# A minibinder against an OmpA family protein

The target was an OmpA family protein from Flavobacteriaceae, possibly a single domain of it. All structures and binding effects described here were computed, not measured.

Target sequence: KILDVLNQYPNMKLDIRSHTDSRASFKYNEALSDRRAKSTISWLVQNGINANRLTGKGYGESQLVNKCTDNVKCTEEEHQMNRRSEFIITDL

Starting design: QKSVTVTAPQVDGRVIVTVRPTPGVSRRLLRIARLYARGLVEDSRRAVEALRRGVNPAAARRWLRLMVGQ

Here is the predicted structure of the unmutated complex.
């Protein structure tokens, strides 16, 4: 269904931002999330979305949505909130 | 730049999709973003059901990892 929306609005662009929780090193999480963002783009391209509509980057744990940094004990649910994909939508 | 952010964490086995516009976004852009968010919920629900039923589970797990951040 997301493909249907992307096809219905051909000027719509996505910036894909992949995020991790804080439970590994900054460098490991940045690399992991960047691979994930690029794979998401590849999946969309494989499904017919023109690559020029897509950008993406991994942010690792640099953009947490709560206080669950490396030195804070949090629940698994709180960490799951940080493990997320963000799709930033623009329309020219 | 005017934009709308659609975010898809998985919490407690459910996919939670939020829509967060920047101030001043057009009604058109907000409508497009809400349609994308609805599509993401529907696609996510389909992927979760595929895992539960054992239908192409490897593909469903991959999709959820990429699109939902699992």
């Amino acid at each position: 269904k997301i493909l249907d929306v992307l096809n219905q609005y051909p000027n719509m662009k996505l910036d894909i931002r992949s995020h991790t929780d804080s439970r590994a090193s900054f460098k490991y999480n940045e690399a992991l999330s960047d691979r994930r963002a690029k794979s998401t783009i590849s999946w969309l391209v494989q499904n017919g979305i023109n690559a020029n509509r897509l950008t993406g980057k991994g942010y690792g744990e640099s953009q947490l949505v709560n206080k669950c940094t490396d030195n804070v004990k949090c629940t698994e649910e709180e960490h799951q909130m940080n493990r997320r994909s963000e799709f930033i939508i623009t329309d020219l | 730049q005017k934009s709308v952010t659609v975010t898809a964490p998985q919490v407690d086995g459910r996919v939670i999709v939020t829509v967060r516009p920047t101030p001043g976004v057009s009604r058109r852009l907000l409508r497009i973003a809400r349609l994308y968010a609805r599509g993401l919920v529907e696609d996510s629900r389909r992927a979760v059901e595929a895992l539960r039923r054992g239908v192409n589970p490897a593909a469903a797990r991959r999709w959820l990892r990429l699109m939902v951040g699992q």

The 70-residue binder laid its first strand alongside a target strand, with V4, V6 and A8 forming backbone hydrogen bonds to target I89, F87 and S85. Its first helix covered a largely nonpolar surface that included target I2, V5, Y9, M12 and F87, while its second met target S39, T40 and W43. Each variant was made from the working design, meaning the best one found up to that point.

## A to I at position 8

Binder A8 met target S85 through a backbone hydrogen bond. With isoleucine in its place, predicted affinity increased, and the change was kept. I8 preserved the bond and also rested against S85, while binder V11 gained contact with target Q80 and M81. Side chains branched at the beta carbon suit strands, so isoleucine may have steadied the pairing while adding surface.

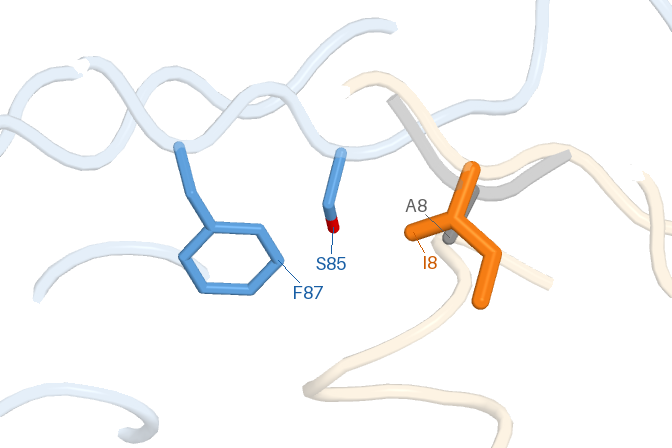
A to I at position 8, with the old side chain gray, the new one orange, and target S85 and F87 blue. Each close-up shows one of several predicted models, with close polar atoms joined by dashes; the description keeps to bonds found in a majority of the models.

## Y to I at position 36

Binder Y36, on the first helix, lay among target I2, L6, M12, L14, F87 and I89. Replacing it decreased predicted affinity sharply. Isoleucine touched target V5 but no longer reached L6, L14 or F87, and the salt bridge from binder R28 to target D91 disappeared. Nonpolar character alone was apparently insufficient without the reach of a ring. Tyrosine stayed.

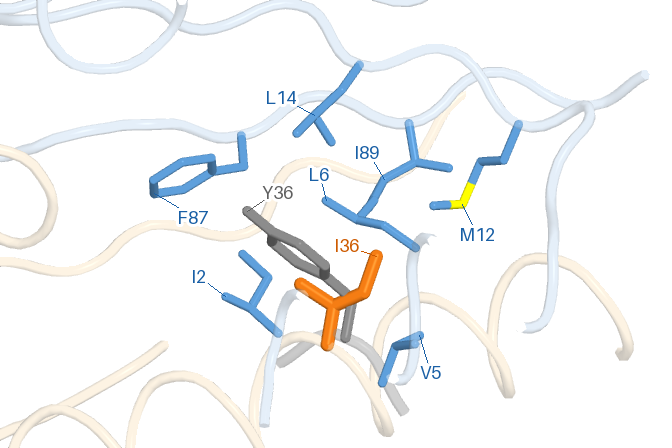
Y to I at position 36, with target I2, V5, L6, M12, L14, F87 and I89.

## V to L at position 6, V to A at 11, Y to E at 36

On the binder strand, V6 paired with target F87, and V11 touched target E77, Q80 and M81. Binder Y36 occupied its nonpolar pocket. Predicted affinity decreased, and the variant was dropped. Leucine added contact with target I89, but alanine only grazed target Q80, and glutamate missed target L6, L14 and F87. A carboxylate in such oily surroundings was probably costly, though its effect was not isolated.

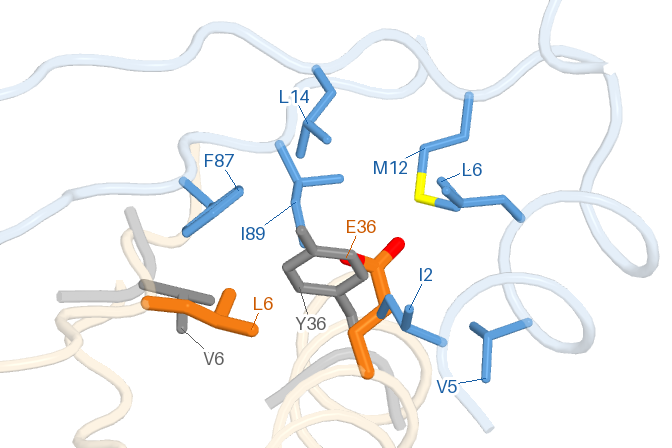
Y to E at position 36 and V to L at 6, with target residues including I2, M12, F87 and I89.

## L to P at position 40, L to V at 66, M to Q at 67

Binder L40 touched target I2 and F87. On the second helix, L66 lay against target S39, and M67 against target I2, T40, W43 and F87. Together the changes decreased predicted affinity and were discarded. Proline retained only target I2, and positions 66 and 67 lost all stable contact. Proline may have distorted the first helix, and glutamine may have suited the nonpolar surface poorly.

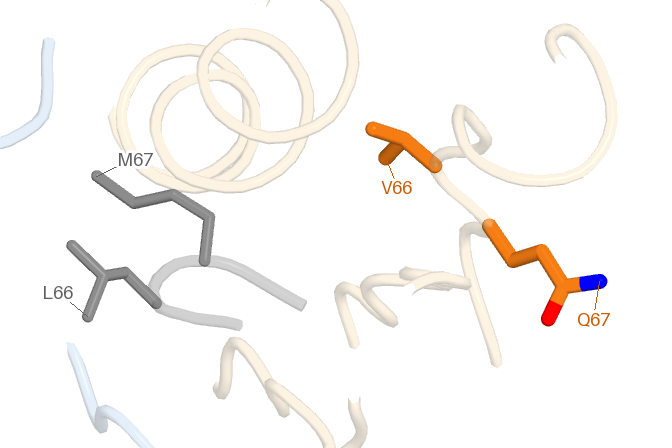
M to Q at position 67 and L to V at 66, with the old binder laid onto the new pose and no target residue near enough to draw.

## P to M at position 9, I to A at 32, Y to F at 36

Strand residue P9 touched target M81 and R84, helix residue I32 touched target Y9 and M12, and binder Y36 filled the pocket. Predicted affinity increased, and this became the working design. Methionine kept proline's partners, alanine met target Y9 and L92, and phenylalanine still reached target L14 and F87. The tyrosine hydroxyl therefore seemed dispensable. A more regular strand or a closer fit at position 32 could also have contributed.

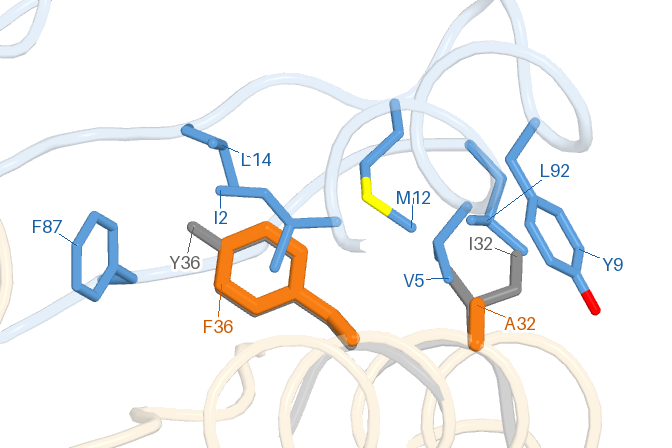
Y to F at position 36 and I to A at 32, with target residues including Y9, L14, F87 and L92.

## T to H at position 7, A to L at 32

Binder T7 lay across from target R84 and E86, and A32 sat against target Y9 and L92. The pair of changes decreased predicted affinity, so neither was retained. Histidine formed a hydrogen bond to target E86 but left R84, while leucine lost target L92. The new bond may have been outweighed by bulk at position 32 or by the loss of a strand-favoring threonine.

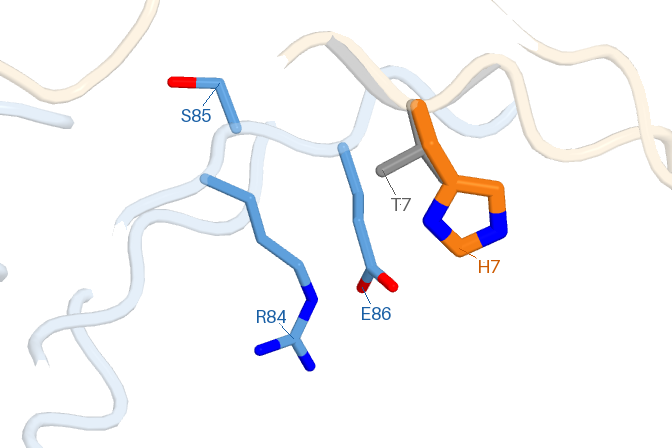
T to H at position 7, with target R84, S85 and E86.

## E to L at position 42, R to E at 46

Farther along the first helix, E42 touched target K1, while R46 had no lasting partner. An increase in predicted affinity carried both changes forward. Leucine stayed against target K1, and the new glutamate formed a salt bridge with it. Charge pairing was a plausible source of the gain, although leucine may also have helped by favoring the helix.

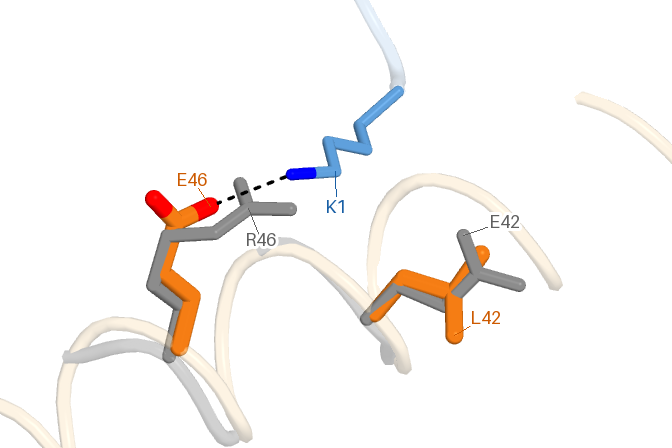
E to L at position 42 and R to E at 46, with target K1.

## Q to M at position 1, A to I at 32, V to L at 68

The binder's terminal Q1 had no stable contact, A32 met target Y9 and L92, and V68 on the second helix brushed target R83 and R84. Predicted affinity decreased, leaving the working design unchanged. Methionine reached target T90, and leucine remained peripheral. Isoleucine exchanged target L92 for M12, and binder R28 and L29 lost L92 too, suggesting that the larger residue disturbed this end of the helix.

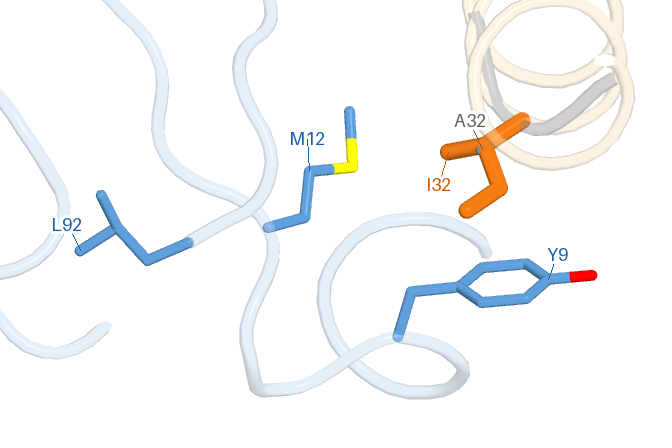
A to I at position 32, with target Y9, M12 and L92.

## A to Y at position 32, R to L at 62, L to V at 66

Binder A32 faced target Y9 and L92. On the second helix, R62 had no consistent partner, while L66 touched target S39 and bonded through its backbone to target T40. This variant decreased predicted affinity and was set aside. Contacts at positions 62 and 66 were unchanged, but tyrosine traded target L92 for M12, and binder L29 lost target I89. Bulk at position 32 was again a likely cause.

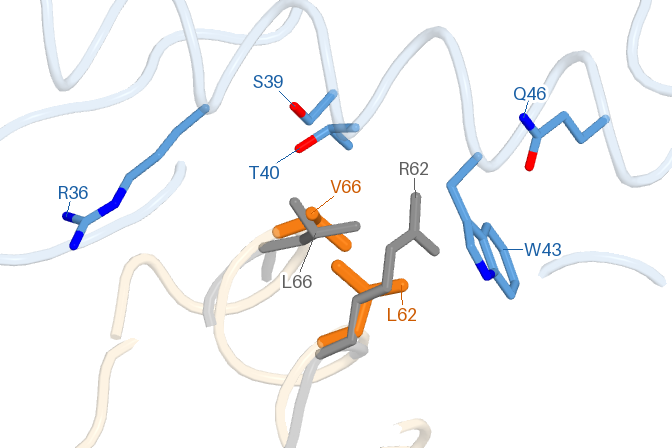
L to V at position 66 and R to L at 62, with target R36, S39, T40, W43 and Q46.

## V to L at position 11, F to H at 36, L to N at 66

Binder V11 touched target E77, Q80 and M81, F36 held the pocket, and L66 adjoined target S39 and T40. Predicted affinity increased, and all three changes were adopted. Leucine kept target Q80 and M81, and histidine contacted target I2, M12, L14, F87 and I89. Asparagine hydrogen-bonded to target S39 and, through its backbone, to target S85. The smaller ring seemed to preserve the needed reach while the amide suited a polar neighbor, but no single change could be credited.

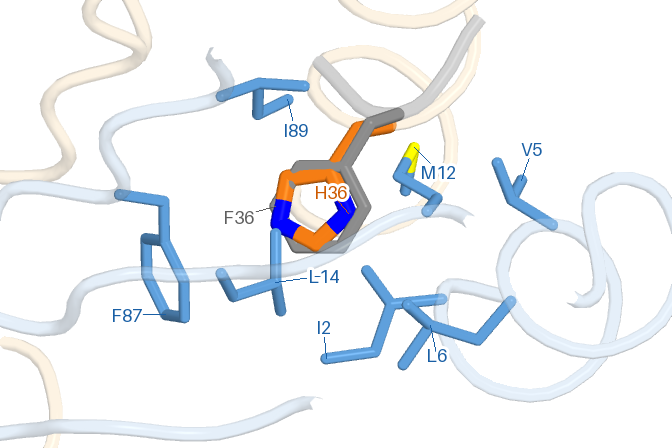
F to H at position 36, with target residues including I2, M12, L14, F87 and I89.

## S to Y at position 3, G to W at 39

Binder S3, just before the strand, skimmed target I88, I89 and T90. On the first helix, G39 made only faint contact with target K1 and I2. A large decrease in predicted affinity followed, and both changes were rejected. Tyrosine met target I88 and tryptophan met target K1 and V5, but binder L35 lost target V5 and Y9. The indole may have wedged the helix away.

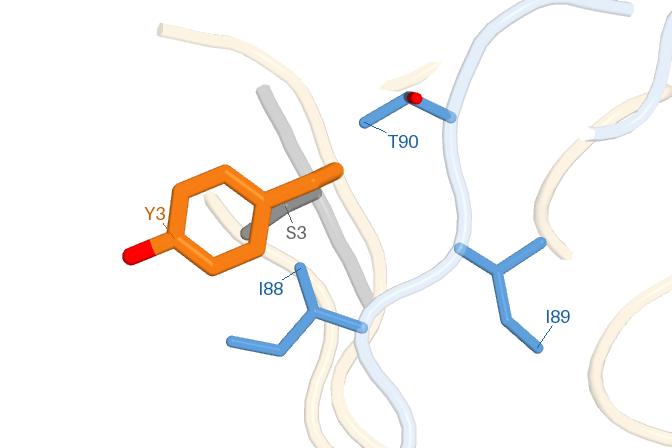
S to Y at position 3, with target I88, I89 and T90.

## A to I at position 32

Binder A32, still against target Y9 and L92, was now changed alone. Predicted affinity decreased steeply, so alanine remained. Isoleucine kept both partners, but the binder shifted, separating its L35 from target V5 and Y9 and its L11 from target M81. The site apparently could not take a larger side chain without displacing other contacts.

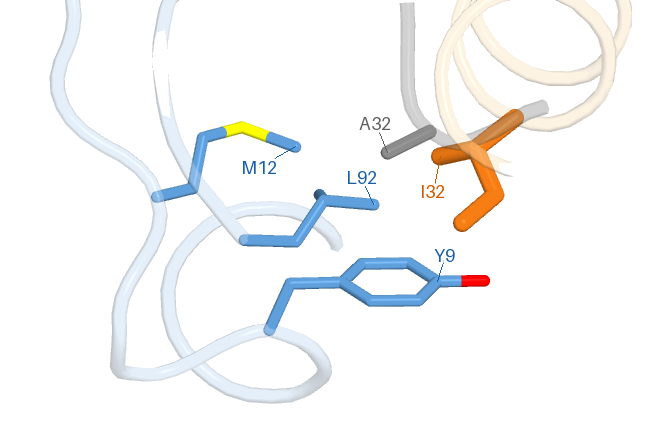
A to I at position 32, beside target Y9, M12 and L92.

## V to L at position 6, G to S at 39

Binder V6 paired with the backbone of target F87, and G39 lightly brushed target K1 and I2. With both replaced, predicted affinity decreased, and the working design stood. Leucine added target I89, and serine pressed against target K1 and I2. However, binder H36 lost target L14 and F87, and binder E46 lost its salt bridge. Even modest added bulk may have unseated the helix.

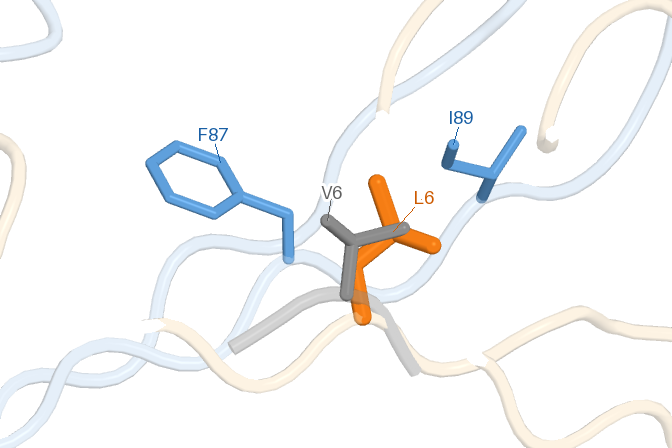
V to L at position 6, with target F87 and I89.

## R to Q at position 28, L to P at 42, R to V at 65

On the first helix, R28 touched target Y9 and L92, and L42 grazed target K1. On the second, R65 made a backbone hydrogen bond to target R36. Predicted affinity decreased greatly, and the variant was abandoned. Glutamine kept only target L92, proline had no stable contact, and valine lost the bond. Binder D43 also released target K1 and I2, consistent with the neighboring proline disrupting the helix.

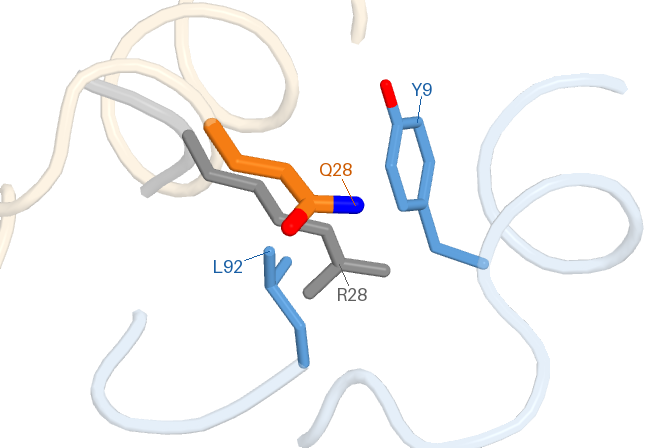
R to Q at position 28, with target Y9 and L92.

## V to I at position 4, M to R at 9

In the binder strand, V4 paired with target I89, and M9 lay against target R84. These changes produced a large decrease in predicted affinity and were not kept. Isoleucine preserved the pairing and added side-chain contact with target I89 and L92. Arginine bonded to the backbone of target M81 but brought its positive charge close to target R84. Repulsion may have contributed, as may binder L29's loss of target I89 and T90.

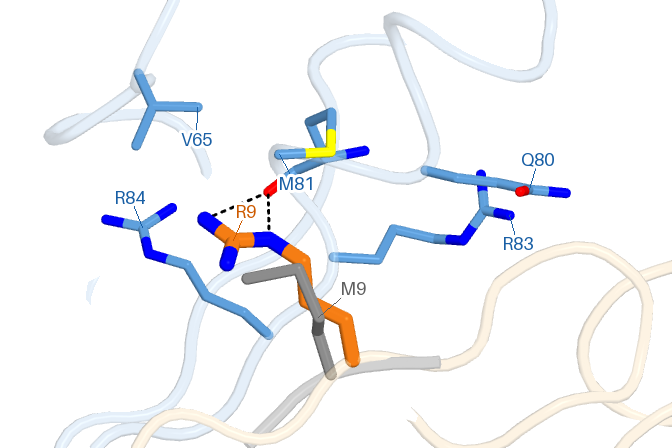
M to R at position 9, with target V65, Q80, M81, R83 and R84.

## D to E at position 12, R to K at 28, L to S at 35

Binder loop residue D12 made a backbone hydrogen bond to target Q80. On the first helix, R28 touched target Y9 and L92, and L35 touched target V5 and Y9. Predicted affinity was essentially unchanged, and the working design was retained. Glutamate kept the bond and touched the like-charged target E77, while lysine and serine both lost target Y9. These positions appeared tolerant, although opposing effects could have cancelled.

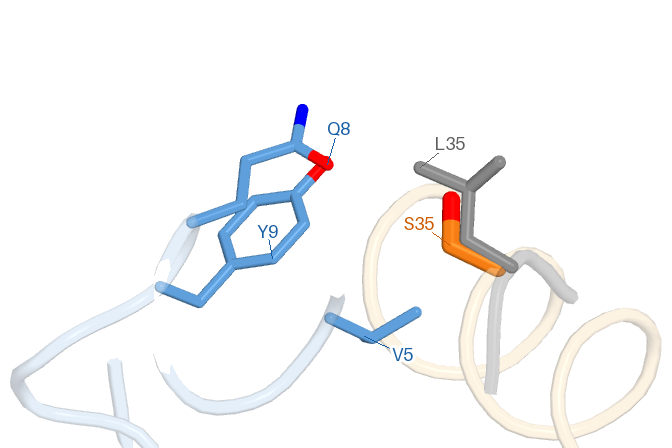
L to S at position 35, with target V5, Q8 and Y9.

## The final design

The best design carried I8, M9, L11, A32, H36, L42, E46 and N66. Its predicted affinity was far above that of the start, and its interface was modelled with confidence.

Final sequence: QKSVTVTIMQLDGRVIVTVRPTPGVSRRLLRAARLHARGLVLDSREAVEALRRGVNPAAARRWLRNMVGQ

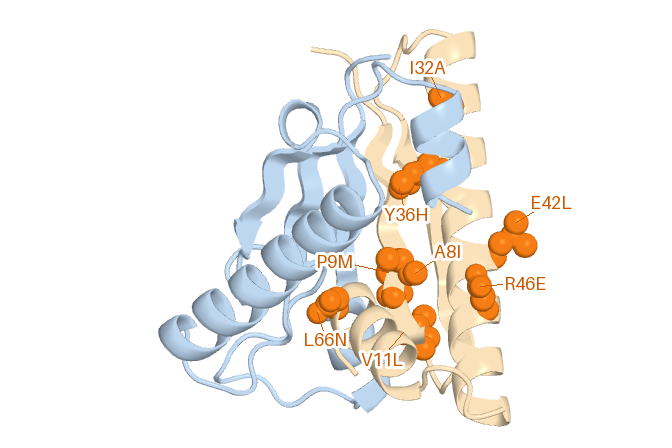
The final complex, with the target pale blue, the binder pale orange, and side chains that differ from the start as orange spheres.

## What the target wants from a binder

The predictions favored a strand paired through binder positions 4, 6 and 8 with target I89, F87 and S85, with isoleucine preferred over alanine at 8. On the first helix, they favored a small residue at 32 and an aromatic ring at 36 that reached target L14 and F87. Tyrosine, phenylalanine and histidine could all make that reach.

Other preferences rested on combined changes and were less certain: methionine at 9, leucine at 11 and 42, glycine at 39, an acid at 46 facing target K1, and asparagine at 66 beside target S39.

The predictions disfavored losing the ring at 36 or enlarging position 32. They also appeared to disfavor bulk at 39, proline within the first helix, and a positive charge at 9 beside target R84. Larger side chains often gained a local contact while the binder lost others elsewhere, so the favored designs were those that kept strand and helix seated together.